The target was a YbjN domain-containing protein from Alphaproteobacteria: MGMLLSEHEQSGVDPIDVIEQIVAANEWPFDRAGDGELSVAVNGSWCDYHFGFSWREPERALQLTLAFDMRVPPARRAEIYHLMGLINEQLWLGHFDLWSDDGTLLYRHASLMGDDVSVSVCEELIDIAISTCERFYPAFQFVLWGGKSAQEALAASMIETMGEA

The starting design was a 70-residue minibinder: MTPSELADRVQAIIDAIPDEEFERLAEAVLGSGEIRAKISRLAREAPDDLESRAINLAYFLIKLRYLRSR

Backbone model:
């Protein structure tokens, strides 16, 4: 049985247009800073998160970041890196990163897109980023402010709590 | 006092608040952007690292207890 979808595909659909539609439907504030860039503010359970979406046309790659309200001072970065290693081992998509210039902690993922841009894929990327940040935010706080080791912070966060996505 | 010892004391204070009183406190603190901004300013202007940690940690632990109670 062949495909039943239309053959007019050529789609040069910009994924940023698709993401903007999703964001508008969720009523999240956003700012479109030129072609291929979109910033979105999301009011999460722990803090306001900030998405950055960037579309790289030659590679047809969508890059997303989701930044927290945390800046990690140099003295605490060793244990934050340890925690990120333990958390990233558990993630099936994306990873946490730390920008060394200013200590910004963020989730990051990049996807290569084909000629078709799927709304449902974009929705899942957004949902996975938010739920991953929601799930692990407490562990980062326990290391950053609570003085816990990475393993103590994961245990204290009870990463399998009711907010699991 | 170490940061971990401070964290344990802050946790104990927050855990000791009776549930009904805690609910009212959490709704007032977490439901106000003005209070959030004031807390952020207090943490930024704190005289030392331990006080800054305590302020940030207290806000986080109130939110943690509140969300876990839902």
């Amino acid at each position: 049985m062949g495909m039943l979808l239309s053959e007019h595909e050529q789609s040069g659909v910009d994924p940023i247009d698709v993401i903007e539609q999703i964001v508008a439907a969720n009523e999240w504030p956003f700012d479109r800073a030129g072609d291929g860039e979109l910033s979105v503010a999301v009011n999460g359970s722990w803090c306001d998160y900030h998405f950055g979406f960037s579309w790289r046309e030659p590679e047809r790659a969508l890059q997303l970041t989701l930044a927290f309200d945390m800046r990690v001072p140099p003295a605490r970065r060793a244990e934050i890196y340890h925690l990120m290693g333990l958390i990233n081992e558990q993630l099936w998509l994306g990873h946490f990163d730390l920008w060394s210039d200013d200590g910004t902690l963020l989730y990051r993922h990049a996807s290569l897109m084909g000629d078709d841009v799927s709304v449902s894929v974009c929705e899942e990327l957004i949902d996975i980023a938010i739920s991953t940040c929601e799930r692990f935010y407490p562990a980062f706080q326990f290391v950053l402010w609570g003085g816990k080791s990475a393993q103590e912070a994961l245990a204290a966060s009870m990463i399998e709590t009711m907010g699991e996505a | 006092m170490t940061p971990s010892e401070l964290a344990d004391r802050v946790q104990a204070i927050i855990d000791a608040i009776p549930d009904e009183e805690f609910e009212r406190l959490a709704e007032a603190v977490l439901g106000s952007g003005e209070i959030r901004a004031k807390i952020s300013r207090l943490a930024r202007e704190a005289p030392d690292d331990l006080e800054s940690r305590a302020i940030n940690l207290a806000y986080f632990l109130i939110k943690l207890r509140y969300l876990r109670s839902r």

The site combined the target's loop at Ser45 and Trp46 with a helix bearing Phe142 and Trp145, bordered by the charged Asp69, Arg71, Arg76, Lys148 and Glu160. The binder laid its fourth helix across the aromatic residues, while its first and third helices reached the edges. Every structure and binding outcome described here was computed, not measured.

## Candidate 1: Arg53 to Leu

Mutating Arg53 to Leu in the binder's fourth helix was predicted to weaken binding greatly. The arginine had rested against target Trp145 and hydrogen-bonded to the Leu144 backbone, despite lying near the like-charged Arg76. With leucine, no reliable complex emerged, suggesting that those contacts outweighed any repulsion.

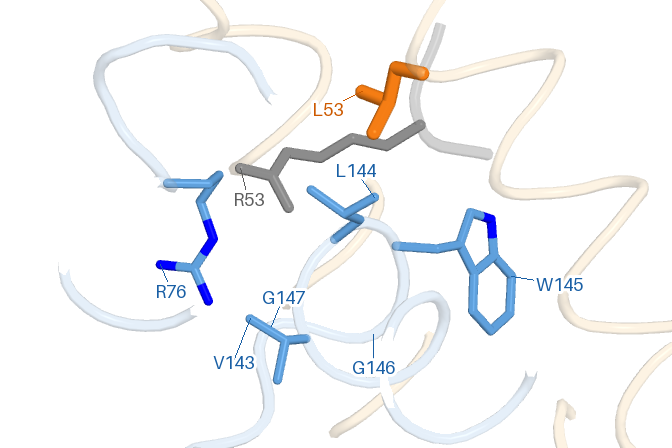
Arg53 to Leu, with the old side chain gray, the new one orange, and target residues including Arg76, Leu144 and Trp145 blue. Only one of the repeated predictions is pictured each time, with dashes for its possible hydrogen bonds; only those that persist from model to model count as bonds in the text.

## Candidate 2: Asp49 to Pro

With Asp49 to Pro, the binder was less likely to bind, by the model. Neither residue held a stable target contact from this loop, but binder Asp8 lost its salt bridge to target Lys148, and binder Arg53 its hydrogen bond to target Leu144. Proline's rigid backbone may have disturbed the approach to the fourth helix.

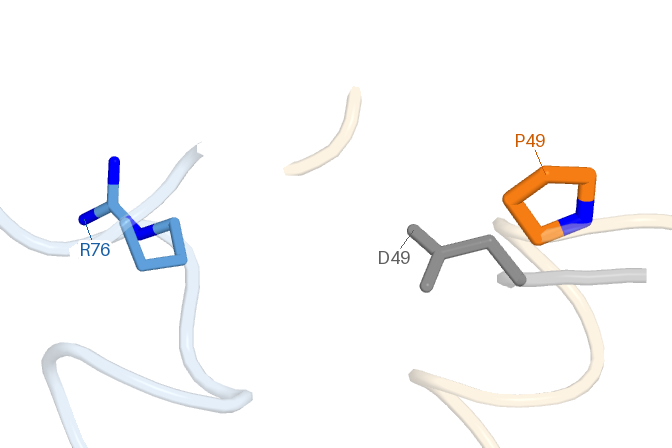
Asp49 to Pro beside target Arg76.

## Candidate 3: Arg68 to Glu

Arg68 to Glu, near the binder's C-terminus, gave much weaker predicted binding. The arginine had no consistent partner, so its contacts did not explain why the variant could not be placed with confidence. The charge reversal may have been responsible.

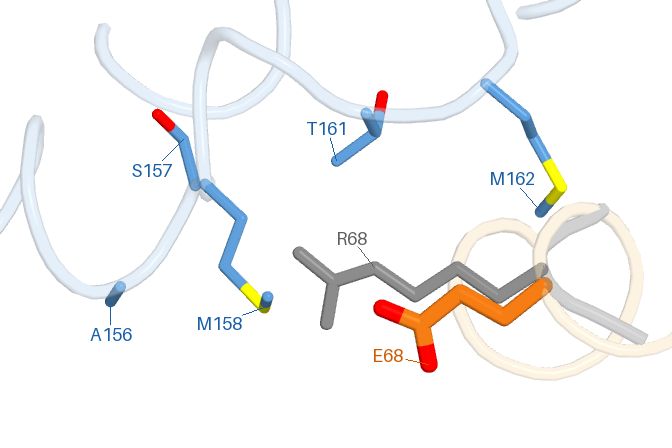
Arg68 to Glu, overlaid on the earlier pose, near target Ala156, Ser157 and Thr161.

## Candidate 4: Leu61 to Val

Predicted binding was essentially unchanged by Leu61 to Val in the fourth helix. Leucine had only grazed target Phe142, so the shorter valine apparently had little to lose. Binder Ser4 gained a hydrogen bond to target Lys148, but the starting design remained the best so far.

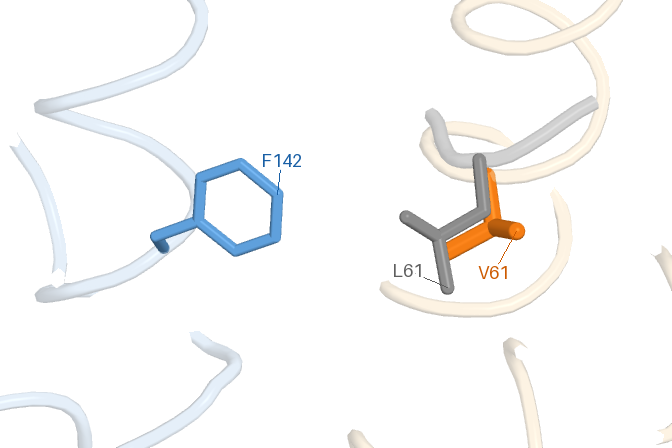
Leu61 to Val opposite target Phe142.

## Candidate 5: Leu61 to Phe

The candidate carrying Leu61 to Phe was predicted to bind more tightly and became the best design so far. The new ring packed against target Phe142, plausibly spanning a gap that leucine and valine left open. Binder Ser4 and Leu64 also gained contacts with target Lys148 and Glu160, respectively, although binder Leu57 and Phe60 lost some packing.

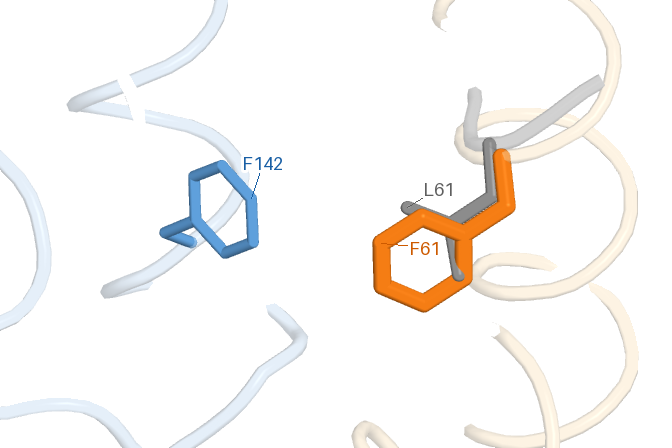
Leu61 to Phe opposite target Phe142.

## Candidate 6: Gln11 to Leu

Gln11 to Leu, in the first helix, weakened predicted binding. Glutamine had brushed target Phe142 and Glu160, whereas leucine found no lasting partner. Binder Leu64 also lost its packing on Glu160, though binder Arg68 gained a hydrogen bond to the target's Ala156 backbone. A nonpolar side chain may have suited this charged edge poorly.

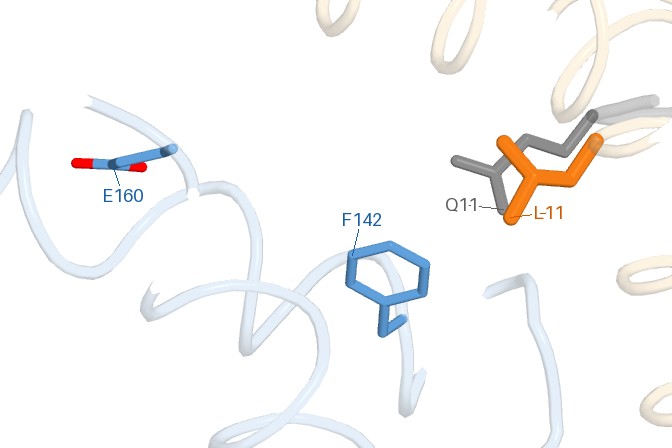
Gln11 to Leu near target Phe142 and Glu160.

## Candidate 7: Arg68 to Gln

By the model, Arg68 to Gln made binding far less likely. In the best design so far, this arginine lay against target Glu160 and Glu164; with glutamine, the binder's placement became uncertain. Since neutral and acidic replacements both fared badly, positive charge probably mattered beside this acidic stretch.

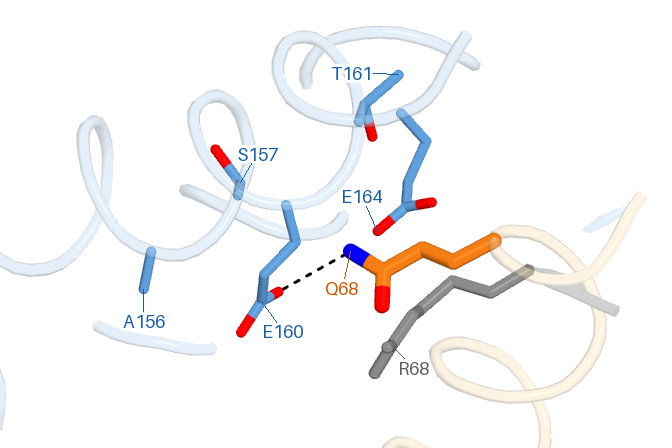
Arg68 to Gln near target Ala156, Glu160 and Glu164.

## Candidate 8: Leu50 to Glu

Leu50 to Glu, early in the fourth helix, left predicted binding about the same and was not kept. Neither side chain engaged the target. Binder Lys63 gained a hydrogen bond to the target's Ser45 backbone, and binder Arg53 no longer sat close to target Arg76, without evident benefit.

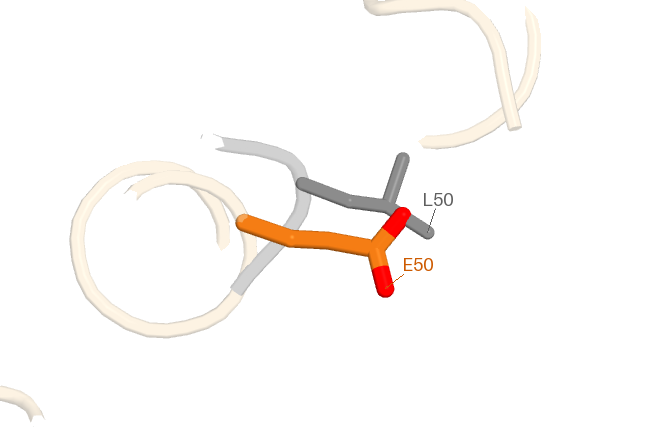
Leu50 to Glu, with no target residue close enough to draw.

## Candidate 9: Tyr66 to Trp

Tyr66 to Trp tightened predicted binding and was carried forward with Phe61. Neither ring contacted the target consistently from this fourth-helix position, so the effect may have been indirect. Binder Leu57 regained packing on target Gly146 and binder Lys63 bonded to the target's Ser45 backbone, while binder Leu64 left target Glu160. These shifts offered no clear explanation.

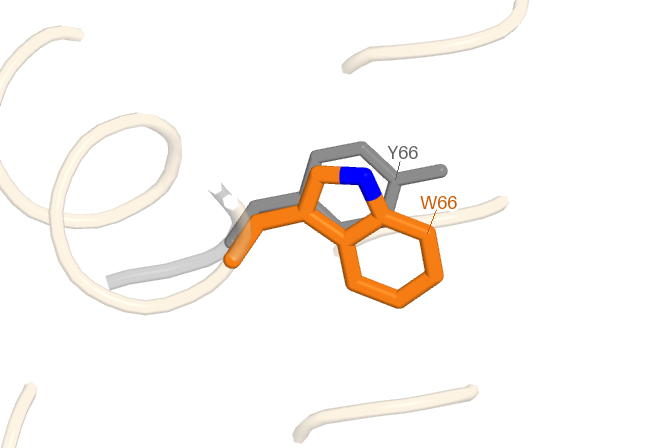
Tyr66 to Trp, with no target residue within drawing range.

## Candidate 10: Arg53 to Met

With Arg53 to Met, the design was predicted to bind far more weakly. Methionine still packed on target Trp145 but lost arginine's hydrogen bonds to the Leu144 and Trp145 backbone. The binder shifted, its Arg36 reaching target Gly44 and Cys47 while its Ser4 and Asp8 released target Lys148. As with leucine, hydrophobic bulk seemed a poor substitute for a hydrogen-bond donor.

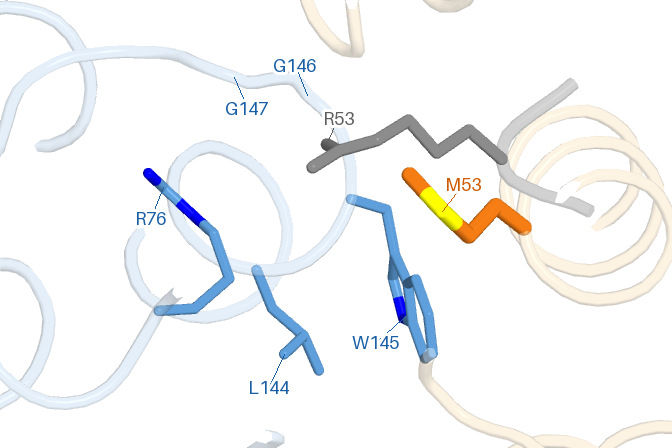
Arg53 to Met beside target Arg76, Leu144 and Trp145.

## Candidate 11: Leu67 to Ala

Modelled binding weakened sharply after Leu67 to Ala in the fourth helix. Leucine had covered target Ser45 and Trp46, whereas alanine reached only Trp46. Distant salt bridges to target Asp69 and Arg76 also disappeared, suggesting that the larger side chain helped seat the whole binder.

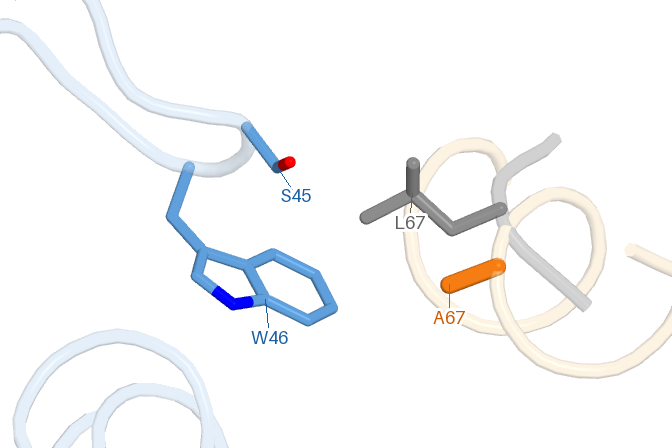
Leu67 to Ala against target Ser45 and Trp46.

## Candidate 12: Gln11 to Arg

Gln11 to Arg lowered the modelled likelihood of binding. Where glutamine had only skimmed target Phe142, arginine formed a salt bridge with target Glu160, as did binder Arg68. However, binder Ser4 and Asp8 lost their hold on the target's Gly146 and Lys148, an apparently unfavorable exchange.

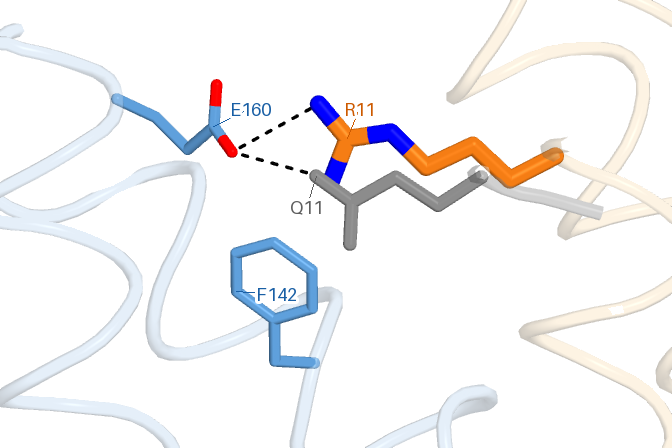
Gln11 to Arg near target Phe142 and Glu160.

## Candidate 13: Ala46 to Val

Ala46 to Val, in the loop before the binder's fourth helix, was predicted to tighten binding and joined Phe61 and Trp66 in the best design so far. Alanine had made no persistent contact, but the branched valine nestled against target Arg71, Pro73 and Trp145. This packing presumably outweighed the accompanying loss of salt bridges to target Asp69 and Arg76.

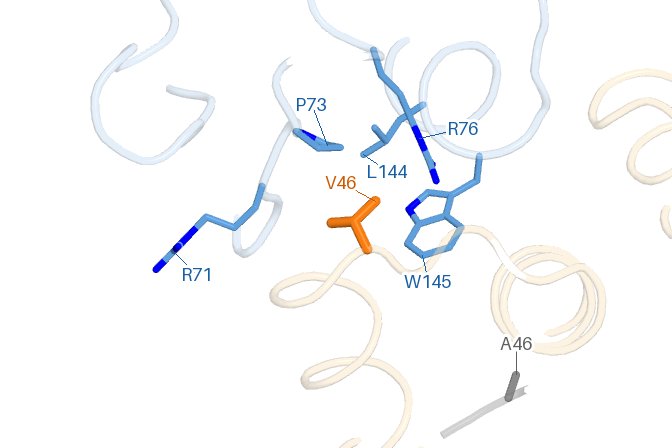
Ala46 to Val near target Arg71, Pro73 and Trp145, with the old binder overlaid on the new pose.

## Candidate 14: Arg44 to Asp

The model rated Arg44 to Asp, in the third helix, about equally likely to bind, and it was not retained. Arginine had made only glancing contact with target Asp69 and Arg71; aspartate formed a salt bridge with Arg71. The cost of stripping water from both charges may have offset their attraction.

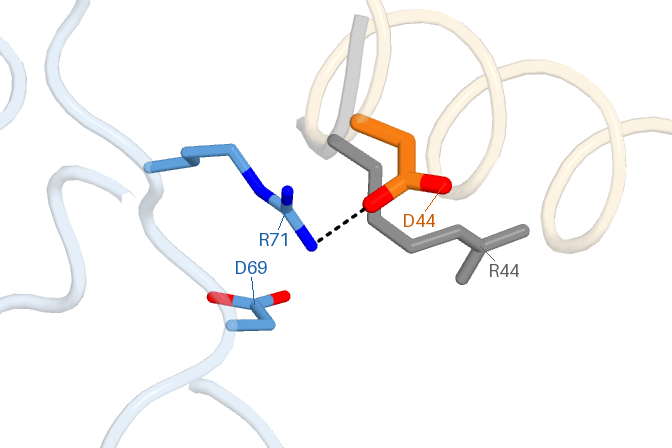
Arg44 to Asp beside target Asp69 and Arg71.

## Candidate 15: Val46 to Asp

Much weaker binding was predicted for Val46 to Asp. The binder's loop lost valine's packing on target Arg71, Pro73 and Trp145, and aspartate formed no stable contact in return. Together with the alanine comparison, this suggested that the patch favored nonpolar bulk despite its arginine.

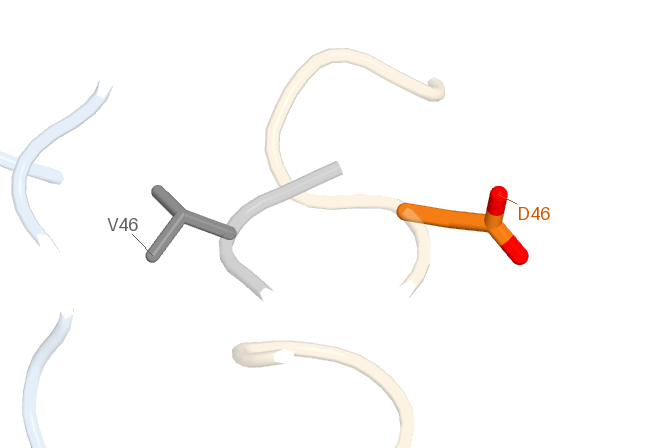
Val46 to Asp, with the old binder overlaid on the new pose and no target residue close enough to draw.

## Candidate 16: Leu64 to Phe

Leu64 to Phe made little difference to predicted binding, so leucine stayed. From the fourth helix, both residues packed on target Trp46, and the ring also reached target Phe142, Ser157 and Ile159. The contacts did not explain why this wider footprint brought no gain.

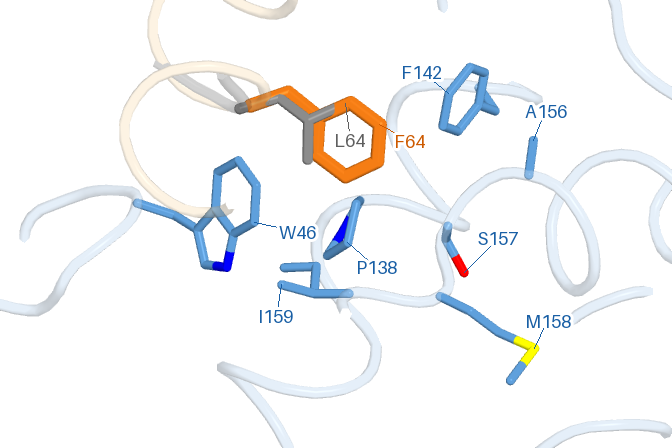
Leu64 to Phe among target Trp46, Phe142, Ser157 and Ile159.

## Candidate 17: Asp8 to Tyr

The binder with Asp8 to Tyr in its first helix was predicted to bind more weakly. Uncharged tyrosine replaced the salt bridge to target Lys148 with no lasting contact, and binder Ser4 lost its hydrogen bonds to target Gly146 and Lys148. The charge pair probably helped position this helix.

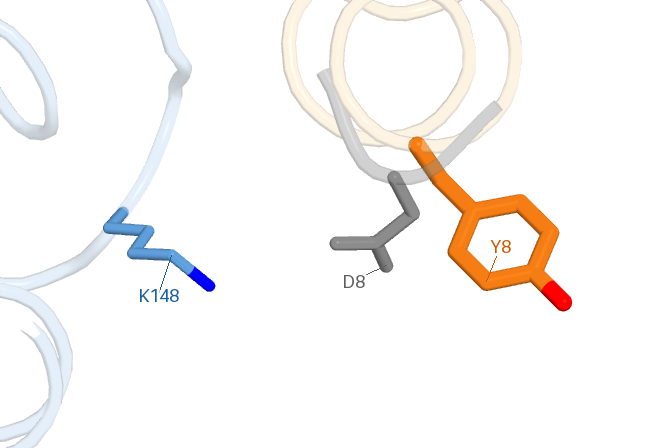
Asp8 to Tyr beside target Lys148.

## The final design

The best design overall combined Ala46 to Val, Leu61 to Phe and Tyr66 to Trp, and was predicted to bind far more tightly than the start, with a confidently modelled interface: MTPSELADRVQAIIDAIPDEEFERLAEAVLGSGEIRAKISRLAREVPDDLESRAINLAYFFIKLRWLRSR

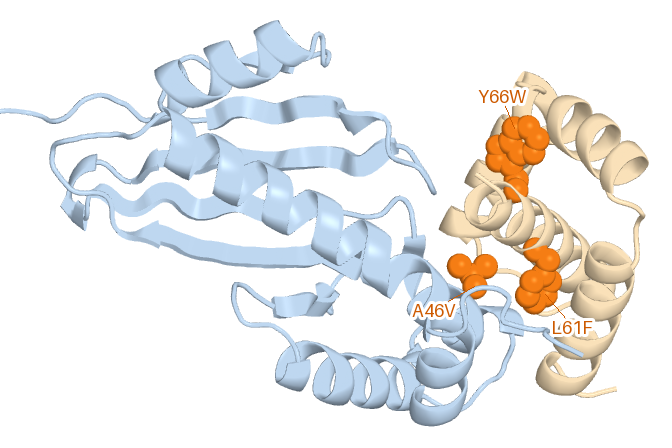
The final complex, with the target pale blue, the binder pale orange, and the changed side chains Val46, Phe61 and Trp66 as orange spheres.

## What the target wanted from a binder

The predictions favored a nonpolar fourth-helix face, with binder Leu57, Phe60, Phe61, Leu64 and Leu67 covering target Trp46, Phe142 and Trp145. Binder position 61 did best with an aromatic ring, 67 with leucine's reach, and 46 with a branched hydrophobic side chain. Tryptophan was preferred at 66 for unclear reasons.

Around this core, the model favored binder Arg53 bonding to the target backbone at Trp145, binder Arg68 beside target Glu160, and binder Asp8 paired with target Lys148. It disfavored replacing those residues, shrinking Leu67, or introducing aspartate at binder position 46, proline at 49, or leucine or arginine at 11. Extra contacts alone, as at binder positions 44 and 64, did not ensure tighter predicted binding.